A binder for this site has to cover exposed hydrophobic side chains while accommodating the charged groups, many of them acidic, that lie among them. The surface is largely helical, with a strand and loops along one side. It belongs to the target, Activator of Hsp90 ATPase homologue 1/2-like C-terminal domain-containing protein.

Target sequence: MYVVLDRIFRAPIEEVWSYFSRSPRLAQWIGEYTGTPSTGAVRFRMNQEGENAEWENVAILLCDAPHRLHVDVGRSLCALVMYVHLTEASGNTTVTFGQRMQSLSEEEANMGVGWDFYLDRLVAAHDDKTPPDWLEHYKTLCRELDHDLRAERLSAQQRR

Starting design, a 64-residue minibinder: MLTREDLIAITVMFFASPGKRKKAEEIAKKHAKSEEEYEEILKYADEIFRKYYKKKGLDVPSNN

Predicted complex (target, then binder):
Amino acid sequence: MYVVLDRIFRAPIEEVWSYFSRSPRLAQWIGEYTGTPSTGAVRFRMNQEGENAEWENVAILLCDAPHRLHVDVGRSLCALVMYVHLTEASGNTTVTFGQRMQSLSEEEANMGVGWDFYLDRLVAAHDDKTPPDWLEHYKTLCRELDHDLRAERLSAQQRR
Amino acid sequence: MLTREDLIAITVMFFASPGKRKKAEEIAKKHAKSEEEYEEILKYADEIFRKYYKKKGLDVPSNN
């Protein structure tokens, strides 16, 4: 079972691929890596989780540039296998991000929501735009997914 | 002052971060006006994740 998220870029596939394959560009939206990918693994650290983010070993299961990248981050209680596929058509590049969900664990389910936020950061980095504000991102998400939150807000406003 | 909407959104944000669920629960418990409101905040946060998967068309096993 997979979480599957898409984004479309008006750009050549090689340009979009560089935001996954080149550490300085990857760092613009999610994090950085060190090491040599051709050895089959790199050290990766997220840069949006504060100074306490730990370097993690990331195994490269498949790298078929500029189309597919499959990685395994083995820091959790279950291995996190993620894939990125790029396809190009009519001057656009579509990024498909996937994560294998092995269980109904809340942690695995919740990570998909987090990936939506990071993919919005990727779009902003590519477009040279202001990155999304994380609190407003999640408030917007909640408003779109739950009409009950709108009703609660109206009730709170009435208690002035 | 934080609204219920703010607290739910903050809770969802921390739930989406690996290893942060306990932190989210602590923040919600600190700012909720009662145990009942605390439980409602957690319930709404869980509902948001369920609705997210439904909107994305993902099958989540409901029985094993």
């Amino acid at each position: 079972m997979y979480v599957v998220l898409d984004r479309i870029f008006r750009a050549p596939i090689e340009e979009v691929w560089s935001y996954f394959s080149r550490s300085p560009r990857l760092a613009q939206w999610i994090g950085e890596y060190t090491g040599t990918p051709s050895t089959g693994a790199v050290r990766f650290r997220m840069n949006q989780e504060g100074e306490n983010a730990e370097w993690e070993n990331v195994a490269i299961l498949l790298c078929d540039a500029p189309h597919r990248l499959h990685v395994d981050v083995g820091r959790s209680l279950c291995a996190l296998v993620m894939y990125v596929h790029l396809t190009e058509a009519s001057g656009n590049t579509t990024v498909t991000f996937g994560q294998r969900m092995q269980s109904l664990s809340e942690e695995e389910a919740n990570m998909g929501v987090g990936w939506d936020f990071y993919l919005d950061r990727l779009v902003a980095a590519h477009d040279d735009k202001t990155p999304p504000d994380w609190l407003e991102h999640y408030k917007t998400l909640c408003r779109e997914l739950d009409h009950d939150l709108r009703a609660e807000r109206l009730s709170a406003q009435q208690r002035r | 002052m934080l609204t219920r909407e703010d607290l739910i959104a903050i809770t969802v944000m921390f739930f989406a971060s690996p290893g942060k669920r306990k932190k989210a629960e602590e923040i919600a418990k600190k700012h909720a006006k009662s145990e009942e409101e605390y439980e409602e905040i957690l319930k709404y946060a869980d509902e948001i994740f369920r609705k997210y998967y439904k909107k994305k068309g993902l099958d989540v096993p409901s029985n094993n």

Every structure and binding effect described here is computed, and none is measured.

In the starting model, the binder's first helix lies against target Trp134, Tyr138 and Cys142 and forms salt bridges with target Lys139 and Arg143. Its third helix meets the target between Glu106 and Asp116 and also at Cys142 and Leu145. Its C-terminal loop reaches target Val3 and Leu104. Each round applies one or two swaps to the binder and compares the result with the best design so far.

## Round 1: M13G and D46K

Together, M13G and D46K are predicted to impair binding. In the starting design, binder Met13 rests against target Trp134 and Tyr138, while binder Asp46 sits near the like-charged target Glu106. The variant yields no reliable pose, so its contacts cannot be read. Glycine removes a hydrophobic side chain and tends to destabilize helices, which may outweigh any relief of charge repulsion, but the two swaps are not tested separately. Neither is kept.

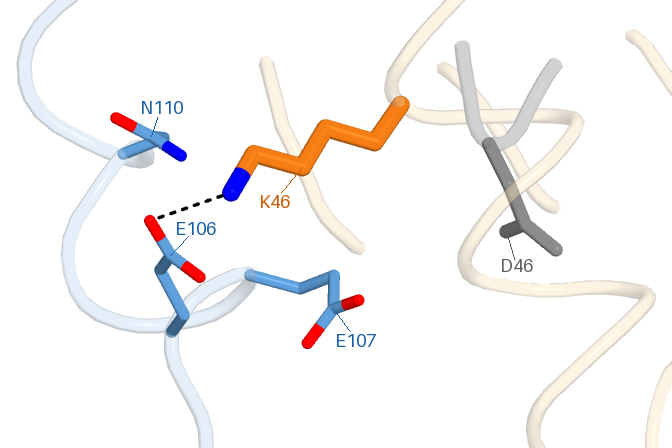
The D46K swap beside target Glu106, Glu107 and Asn110, with the old side chain in gray, the new one in orange and target residues in blue. Here and below, any dashes link polar atoms that lie close in one sampled model; the text goes by what most predictions agree on, which may be fewer bonds.

## Round 2: F15Y

Computed binding is essentially unchanged by F15Y. Binder Phe15, in the first helix, hydrogen bonds through its backbone to target Asn110, whereas the tyrosine makes no lasting contact. Other contacts are traded: binder Ile10 gains target Leu135, for example, and binder Pro61 loses target Leu104. The added hydroxyl appears to offer nothing, and the starting design remains the best so far.

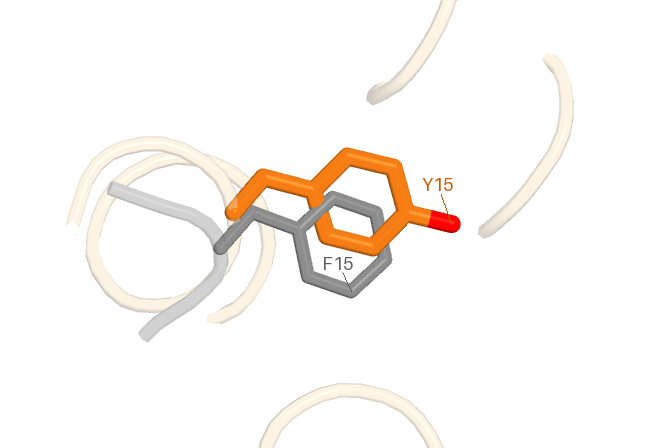
The F15Y swap, with the old binder laid onto the new pose and no target residue near enough to draw.

## Round 3: Y53R

With Y53R, computed binding goes up. Binder Tyr53, in the third helix, touches target Ala109 and hydrogen bonds to its backbone. Arginine gives up that bond but stays against Ala109, and it adds a salt bridge to target Glu106 and a hydrogen bond to target Asn110. The close approach of binder Asp46 to target Glu106 also disappears. A long, positively charged side chain probably suits this acidic patch better than a phenol. Y53R is carried forward.

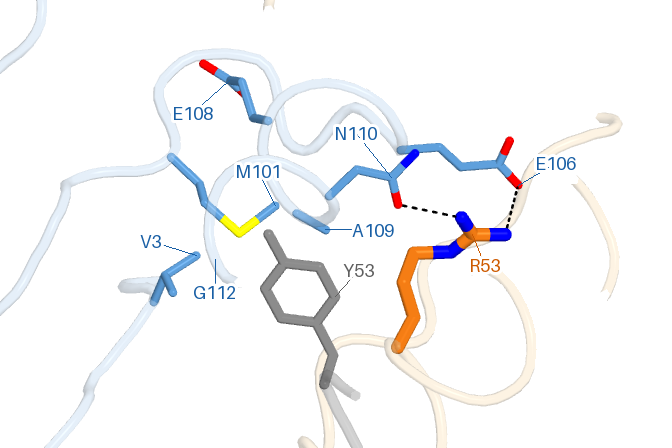
The Y53R swap, with nearby target residues including Glu106, Ala109 and Asn110.

## Round 4: I48L

The I48L swap brings a predicted gain. Binder Ile48, in the third helix, lies against target Cys142 and Leu145, and leucine keeps both while also reaching target Asp146. Nearby, binder Tyr52 replaces binder Lys51 against target Leu145, and binder Lys54 pairs with target Glu152. Because the two side chains are isomers, the benefit plausibly comes from shape, or from leucine's greater preference for helices. I48L is retained.

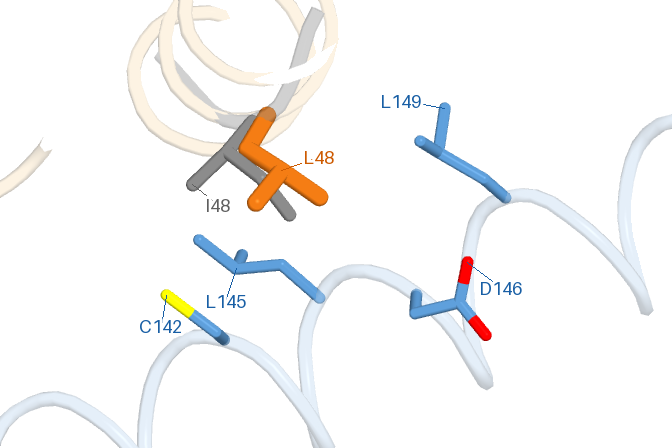
The I48L swap next to target Cys142, Leu145, Asp146 and Leu149.

## Round 5: D6L

Computed binding falls sharply with D6L. Binder Asp6, in the first helix, lies alongside target Lys139 and forms a salt bridge with it. Leucine cannot pair with that charge and finds no stable partner. The binder shifts, and its Ala9, Ile10 and Ala16 lose their contacts with target Lys139, Trp134 and Val113, respectively. New contacts form elsewhere, but the result suggests that the salt bridge helps hold the first helix in register. Asp6 stays.

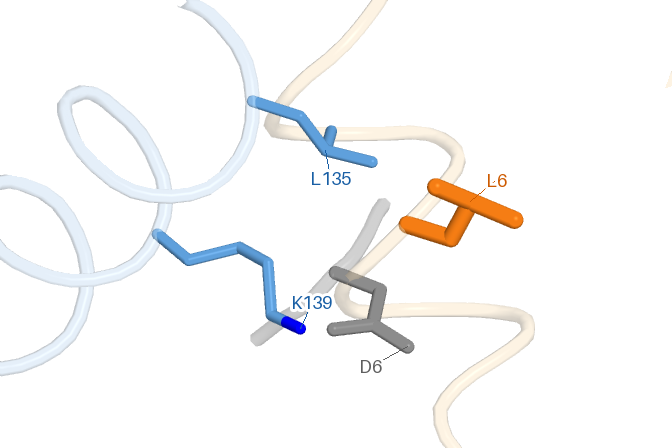
The D6L swap beside target Leu135 and Lys139.

## Round 6: K51L and L58Y

The pair K51L and L58Y is predicted to improve binding. In the third helix, binder Leu51 keeps the lysine's contacts with target Asp148 and Leu149 and extends to target Glu152. In the C-terminal loop, binder Leu58 touches target Met1 and Val3, whereas the tyrosine spans target Val3, Met101 and Ala109. The ring may cover this nonpolar patch more fully, and Leu51 may be a better neighbor for target Leu149, although this round cannot apportion the gain. Both swaps join the best design so far.

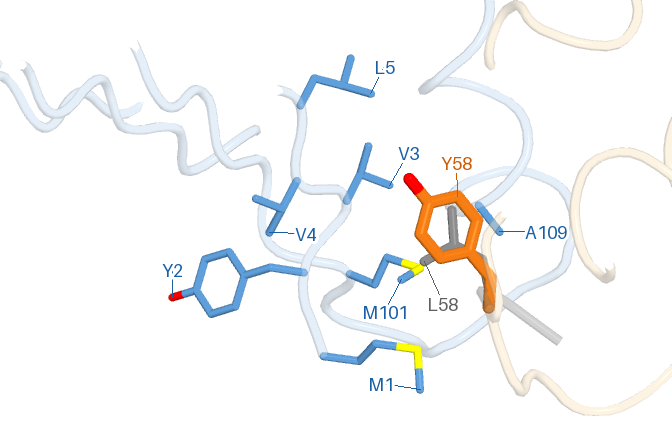
The L58Y swap among target residues including Met1, Val3, Met101 and Ala109.

## Round 7: F49T and R53Q

Combining F49T with R53Q gives a large predicted loss. Binder Phe49, in the third helix, leans on target Asn110 and Val113, but threonine only grazes Asn110. Binder Gln53 retains target Ala109 and lacks the arginine's salt bridge to target Glu106 and hydrogen bond to target Asn110. The pose moves, separating binder Asp6 from target Lys139. Reduced hydrophobic coverage and the missing charge could both contribute, and the pair is discarded.

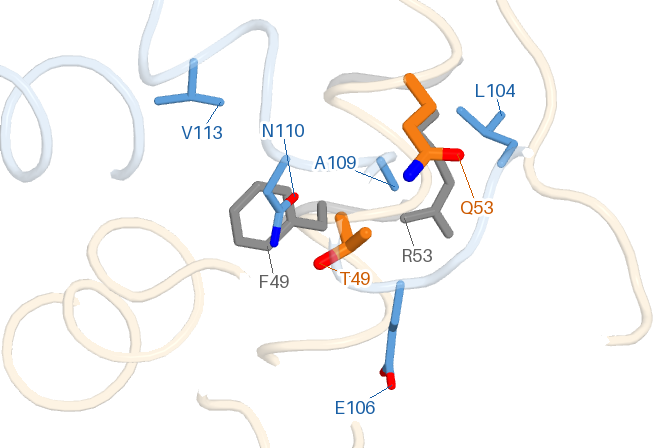
The R53Q and F49T swaps with target Leu104, Glu106, Ala109, Asn110 and Val113.

## Round 8: P61D

P61D leaves computed binding about level. Binder Pro61, in the C-terminal loop, touches target Leu104, and aspartate has no persistent contact. A few other interactions lapse, including the salt bridge from binder Lys56 to target Asp116. The neutral result suggests that the proline's contact is peripheral. The swap is not adopted.

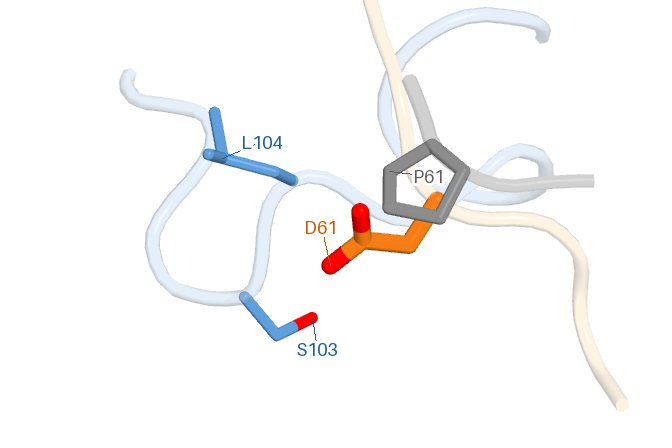
The P61D swap near target Ser103 and Leu104.

## Round 9: A16V

A16V is predicted to impair binding severely. Binder Ala16, at the end of the first helix, sits against target Val113. Valine keeps that contact and also touches target Asn110 and Tyr138, so the contacts alone do not explain the loss. One possibility is that a β-branched side chain fits poorly where the helix comes close to the target. Touching more of the target need not mean fitting it better, and Ala16 is kept.

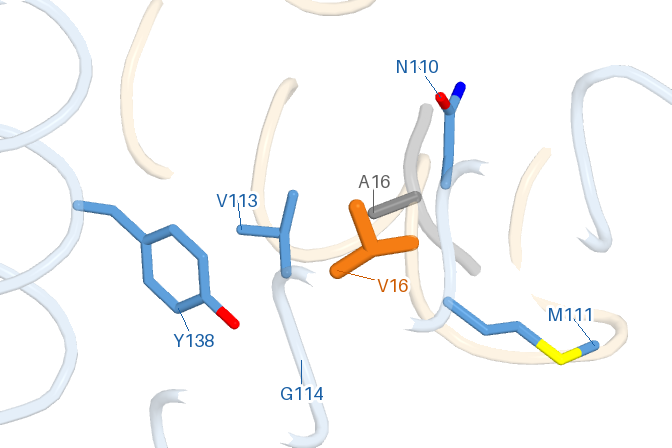
The A16V swap among target Asn110, Met111, Val113, Gly114 and Tyr138.

## Round 10: K20R

Computed binding goes down with K20R. Binder Lys20, in the loop after the first helix, makes only glancing contact with target Glu107, and arginine holds no consistent contact. The charge is conserved and no other contact changes, leaving the loss without a clear structural explanation. The design keeps Lys20.

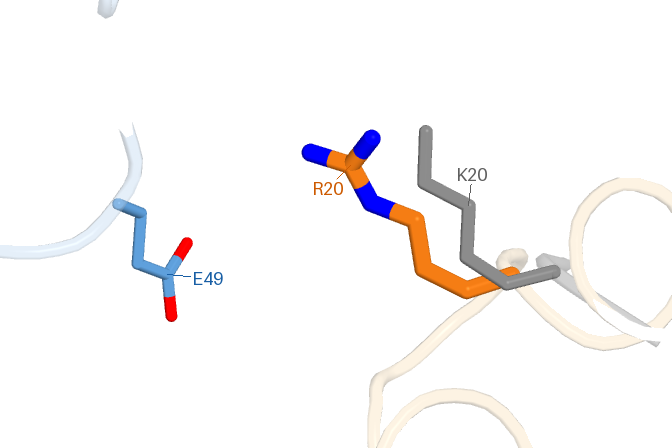
The K20R swap with target Glu49.

## Round 11: A16Q and Y58L

A predicted loss follows when A16Q is combined with Y58L. Binder residue 16 exchanges target Val113 for target Tyr138, while the leucine at binder position 58 holds target Val3 but lets go of target Met101 and Ala109. The binder settles differently, again without the salt bridge between its Asp6 and target Lys139. Extra bulk at position 16 and reduced coverage at position 58 are both plausible causes, consistent with rounds 9 and 6. Neither swap is carried forward.

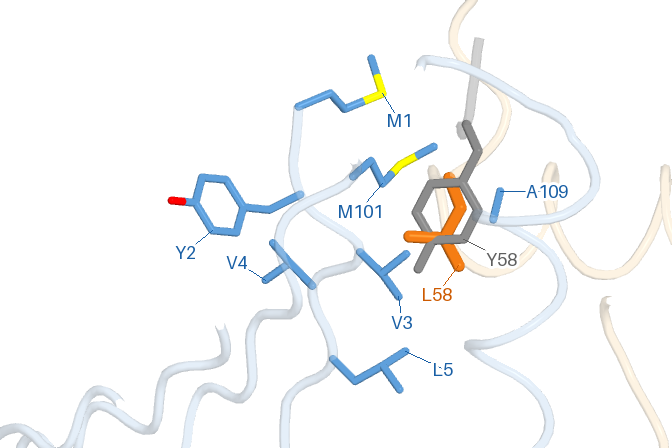
The Y58L swap, with target residues including Val3, Met101 and Ala109.

## Round 12: D59G

D59G lowers computed binding. Binder Asp59, in the C-terminal loop, only brushes target Met1, and glycine forms a main-chain hydrogen bond with the backbone of target Tyr2. The neighboring binder Val60, however, comes away from target Ser105 and Ala109. Greater loop flexibility and the lost packing may cost more than the new bond provides. Asp59 remains.

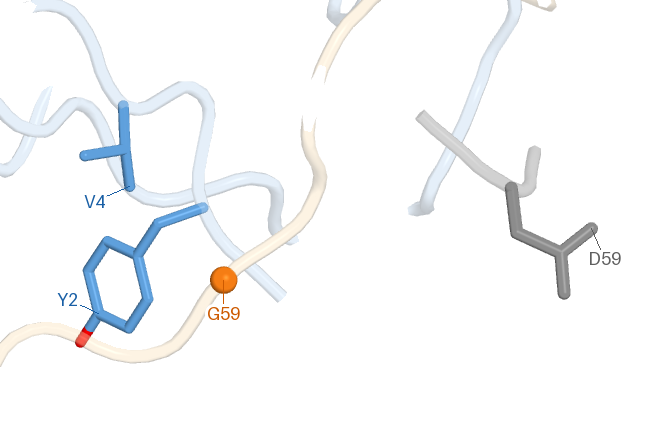
The D59G swap beside target Tyr2 and Val4, with the old binder laid onto the new pose.

## Round 13: Y44H

Y44H makes no appreciable difference to predicted binding. Binder Tyr44, in the third helix, hydrogen bonds to target Asp146 and lies against both that residue and target Leu149. Histidine preserves the hydrogen bond without the packing, and binder Glu5 gains a salt bridge to target Lys139. Either polar ring seems adequate here, and the best design so far keeps its tyrosine.

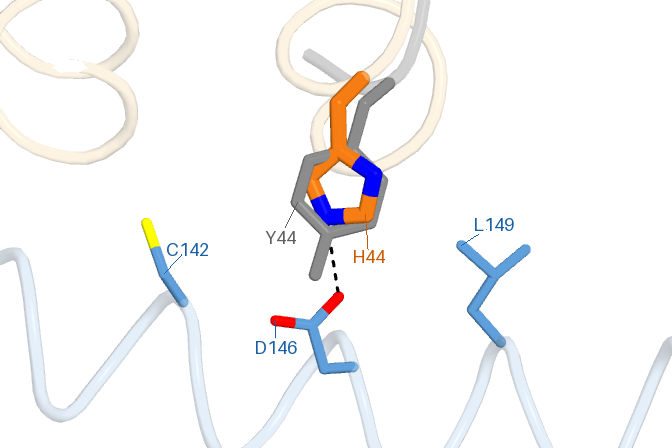
The Y44H swap near target Cys142, Asp146 and Leu149.

## Round 14: Y58K

Y58K produces a steep predicted loss. Binder Tyr58 covers target Val3, Met101 and Ala109. Lysine leaves this patch, instead touching target Val4 and forming a backbone-to-backbone hydrogen bond with target Tyr2. Binder Val60 moves to Tyr2 as well, abandoning target Leu104, Ser105 and Glu106. The likely reading is that a charged side chain is ill suited to the nonpolar patch, and that the loop rearranges without a hydrophobic anchor. Tyr58 is retained.

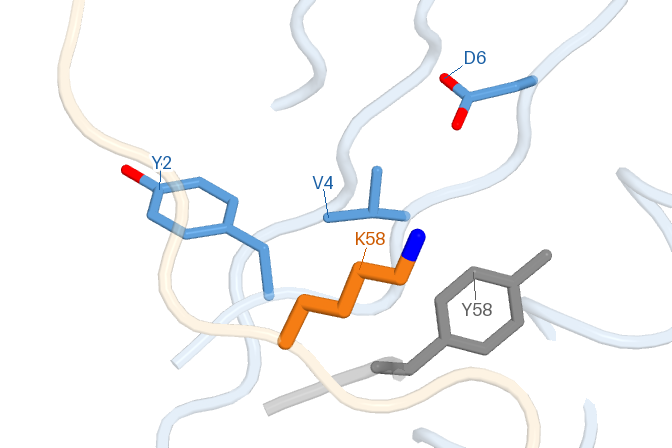
The Y58K swap with target Tyr2, Val4 and Asp6, the old binder being superimposed on the new pose.

## Round 15: F49L

Computed binding goes up with F49L. Binder Phe49 contacts target Asn110 and Val113, and the smaller leucine keeps only Asn110. The additions appear elsewhere: binder Ala16 reaches target Asn110, and binder Tyr52 and Tyr58 hydrogen bond to the backbones of target Gly112 and Val4, respectively. Leucine may let its neighbors seat more closely while offering more nonpolar surface than the threonine of round 7. F49L is carried forward.

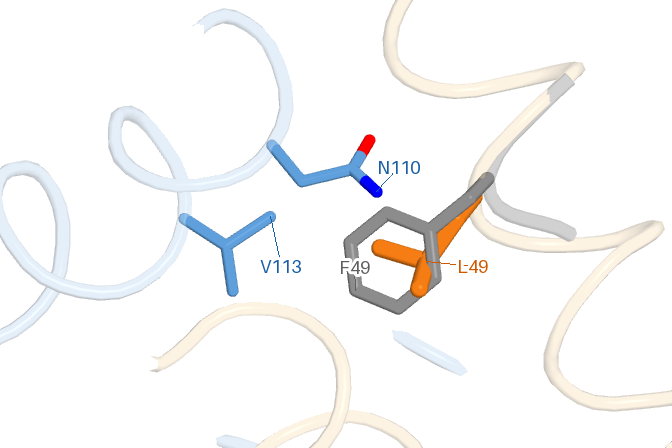
The F49L swap beside target Asn110 and Val113.

## Round 16: Y52T

The Y52T swap is predicted to impair binding. Binder Tyr52, in the third helix, sets its ring against target Gly112, Val113 and Leu145, and it hydrogen bonds to target Asp116 and to the backbone of Gly112 and Val113. Threonine keeps only the Leu145 contact. Although it also carries a hydroxyl, it is probably too short to reach the same polar partners. Tyr52 stays.

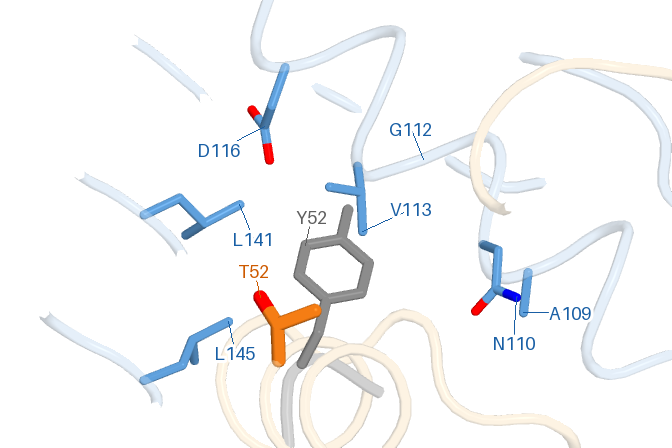
The Y52T swap, with target residues including Gly112, Val113, Asp116 and Leu145.

## Round 17: Y52M

With Y52M, computed binding goes down. Binder Met52 makes nonpolar contact with target Val113, Leu141 and Leu145, but forms none of the tyrosine's hydrogen bonds. Binder Tyr58 also loses its bond to the backbone of target Val4. Taken with the threonine result, this suggests that position 52 benefits from having both hydrophobic bulk and a polar tip. The swap is discarded.

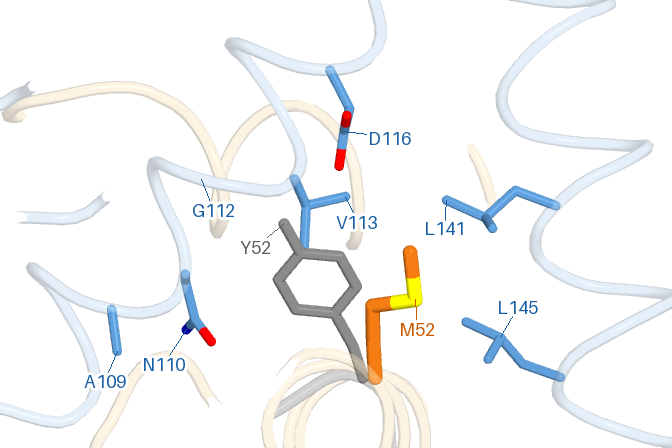
The Y52M swap among target residues including Val113, Asp116, Leu141 and Leu145.

## The resulting design

The best design overall is that of round 15. It carries I48L, F49L, K51L, Y53R and L58Y, its interface is modelled with confidence, and its predicted binding is far better than that of the starting design.

Final sequence: MLTREDLIAITVMFFASPGKRKKAEEIAKKHAKSEEEYEEILKYADELLRLYRKKKGYDVPSNN

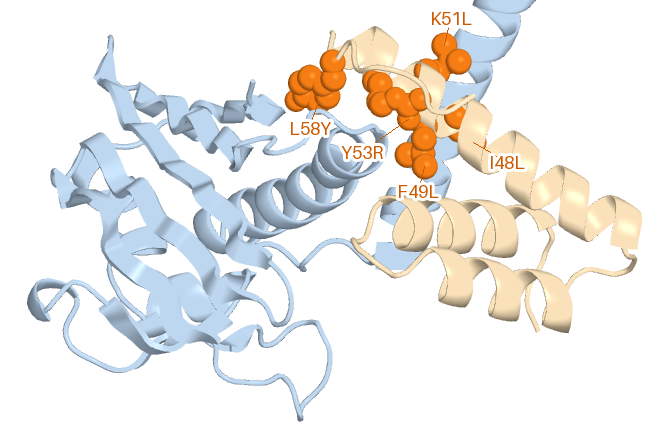
The whole final complex, with the target in pale blue, the binder in pale orange and the side chains that differ from the start as orange spheres.

## What the predictions favor

On the binder's third helix, the predictions favor leucine at position 48 against target Cys142 and Leu145, and leucine over phenylalanine at position 49 beside target Asn110. They favor tyrosine at 52, which combines packing with hydrogen bonds to target Gly112, Val113 and Asp116, and arginine at 53 to pair with target Glu106. Leucine at 51 is compatible with the site, although its own contribution is not isolated.

On the binder's first helix, they favor an acidic residue at position 6 opposite target Lys139 and a small alanine at 16 against target Val113. Binder Met13 covers target Trp134 and Tyr138 and is probably worth keeping, though it is altered only in a double swap. In the binder's C-terminal loop, tyrosine at 58 is the preferred partner for the nonpolar patch around target Val3 and Ala109.

Binder positions 15, 44 and 61 tolerate the swaps tried. The single swaps with the largest predicted costs are leucine in place of the acid at 6, valine at 16 and lysine at 58, and placing threonine at 49 together with glutamine at 53 is also very costly. The predictions likewise argue against threonine or methionine at 52, glycine at 59 and arginine at 20.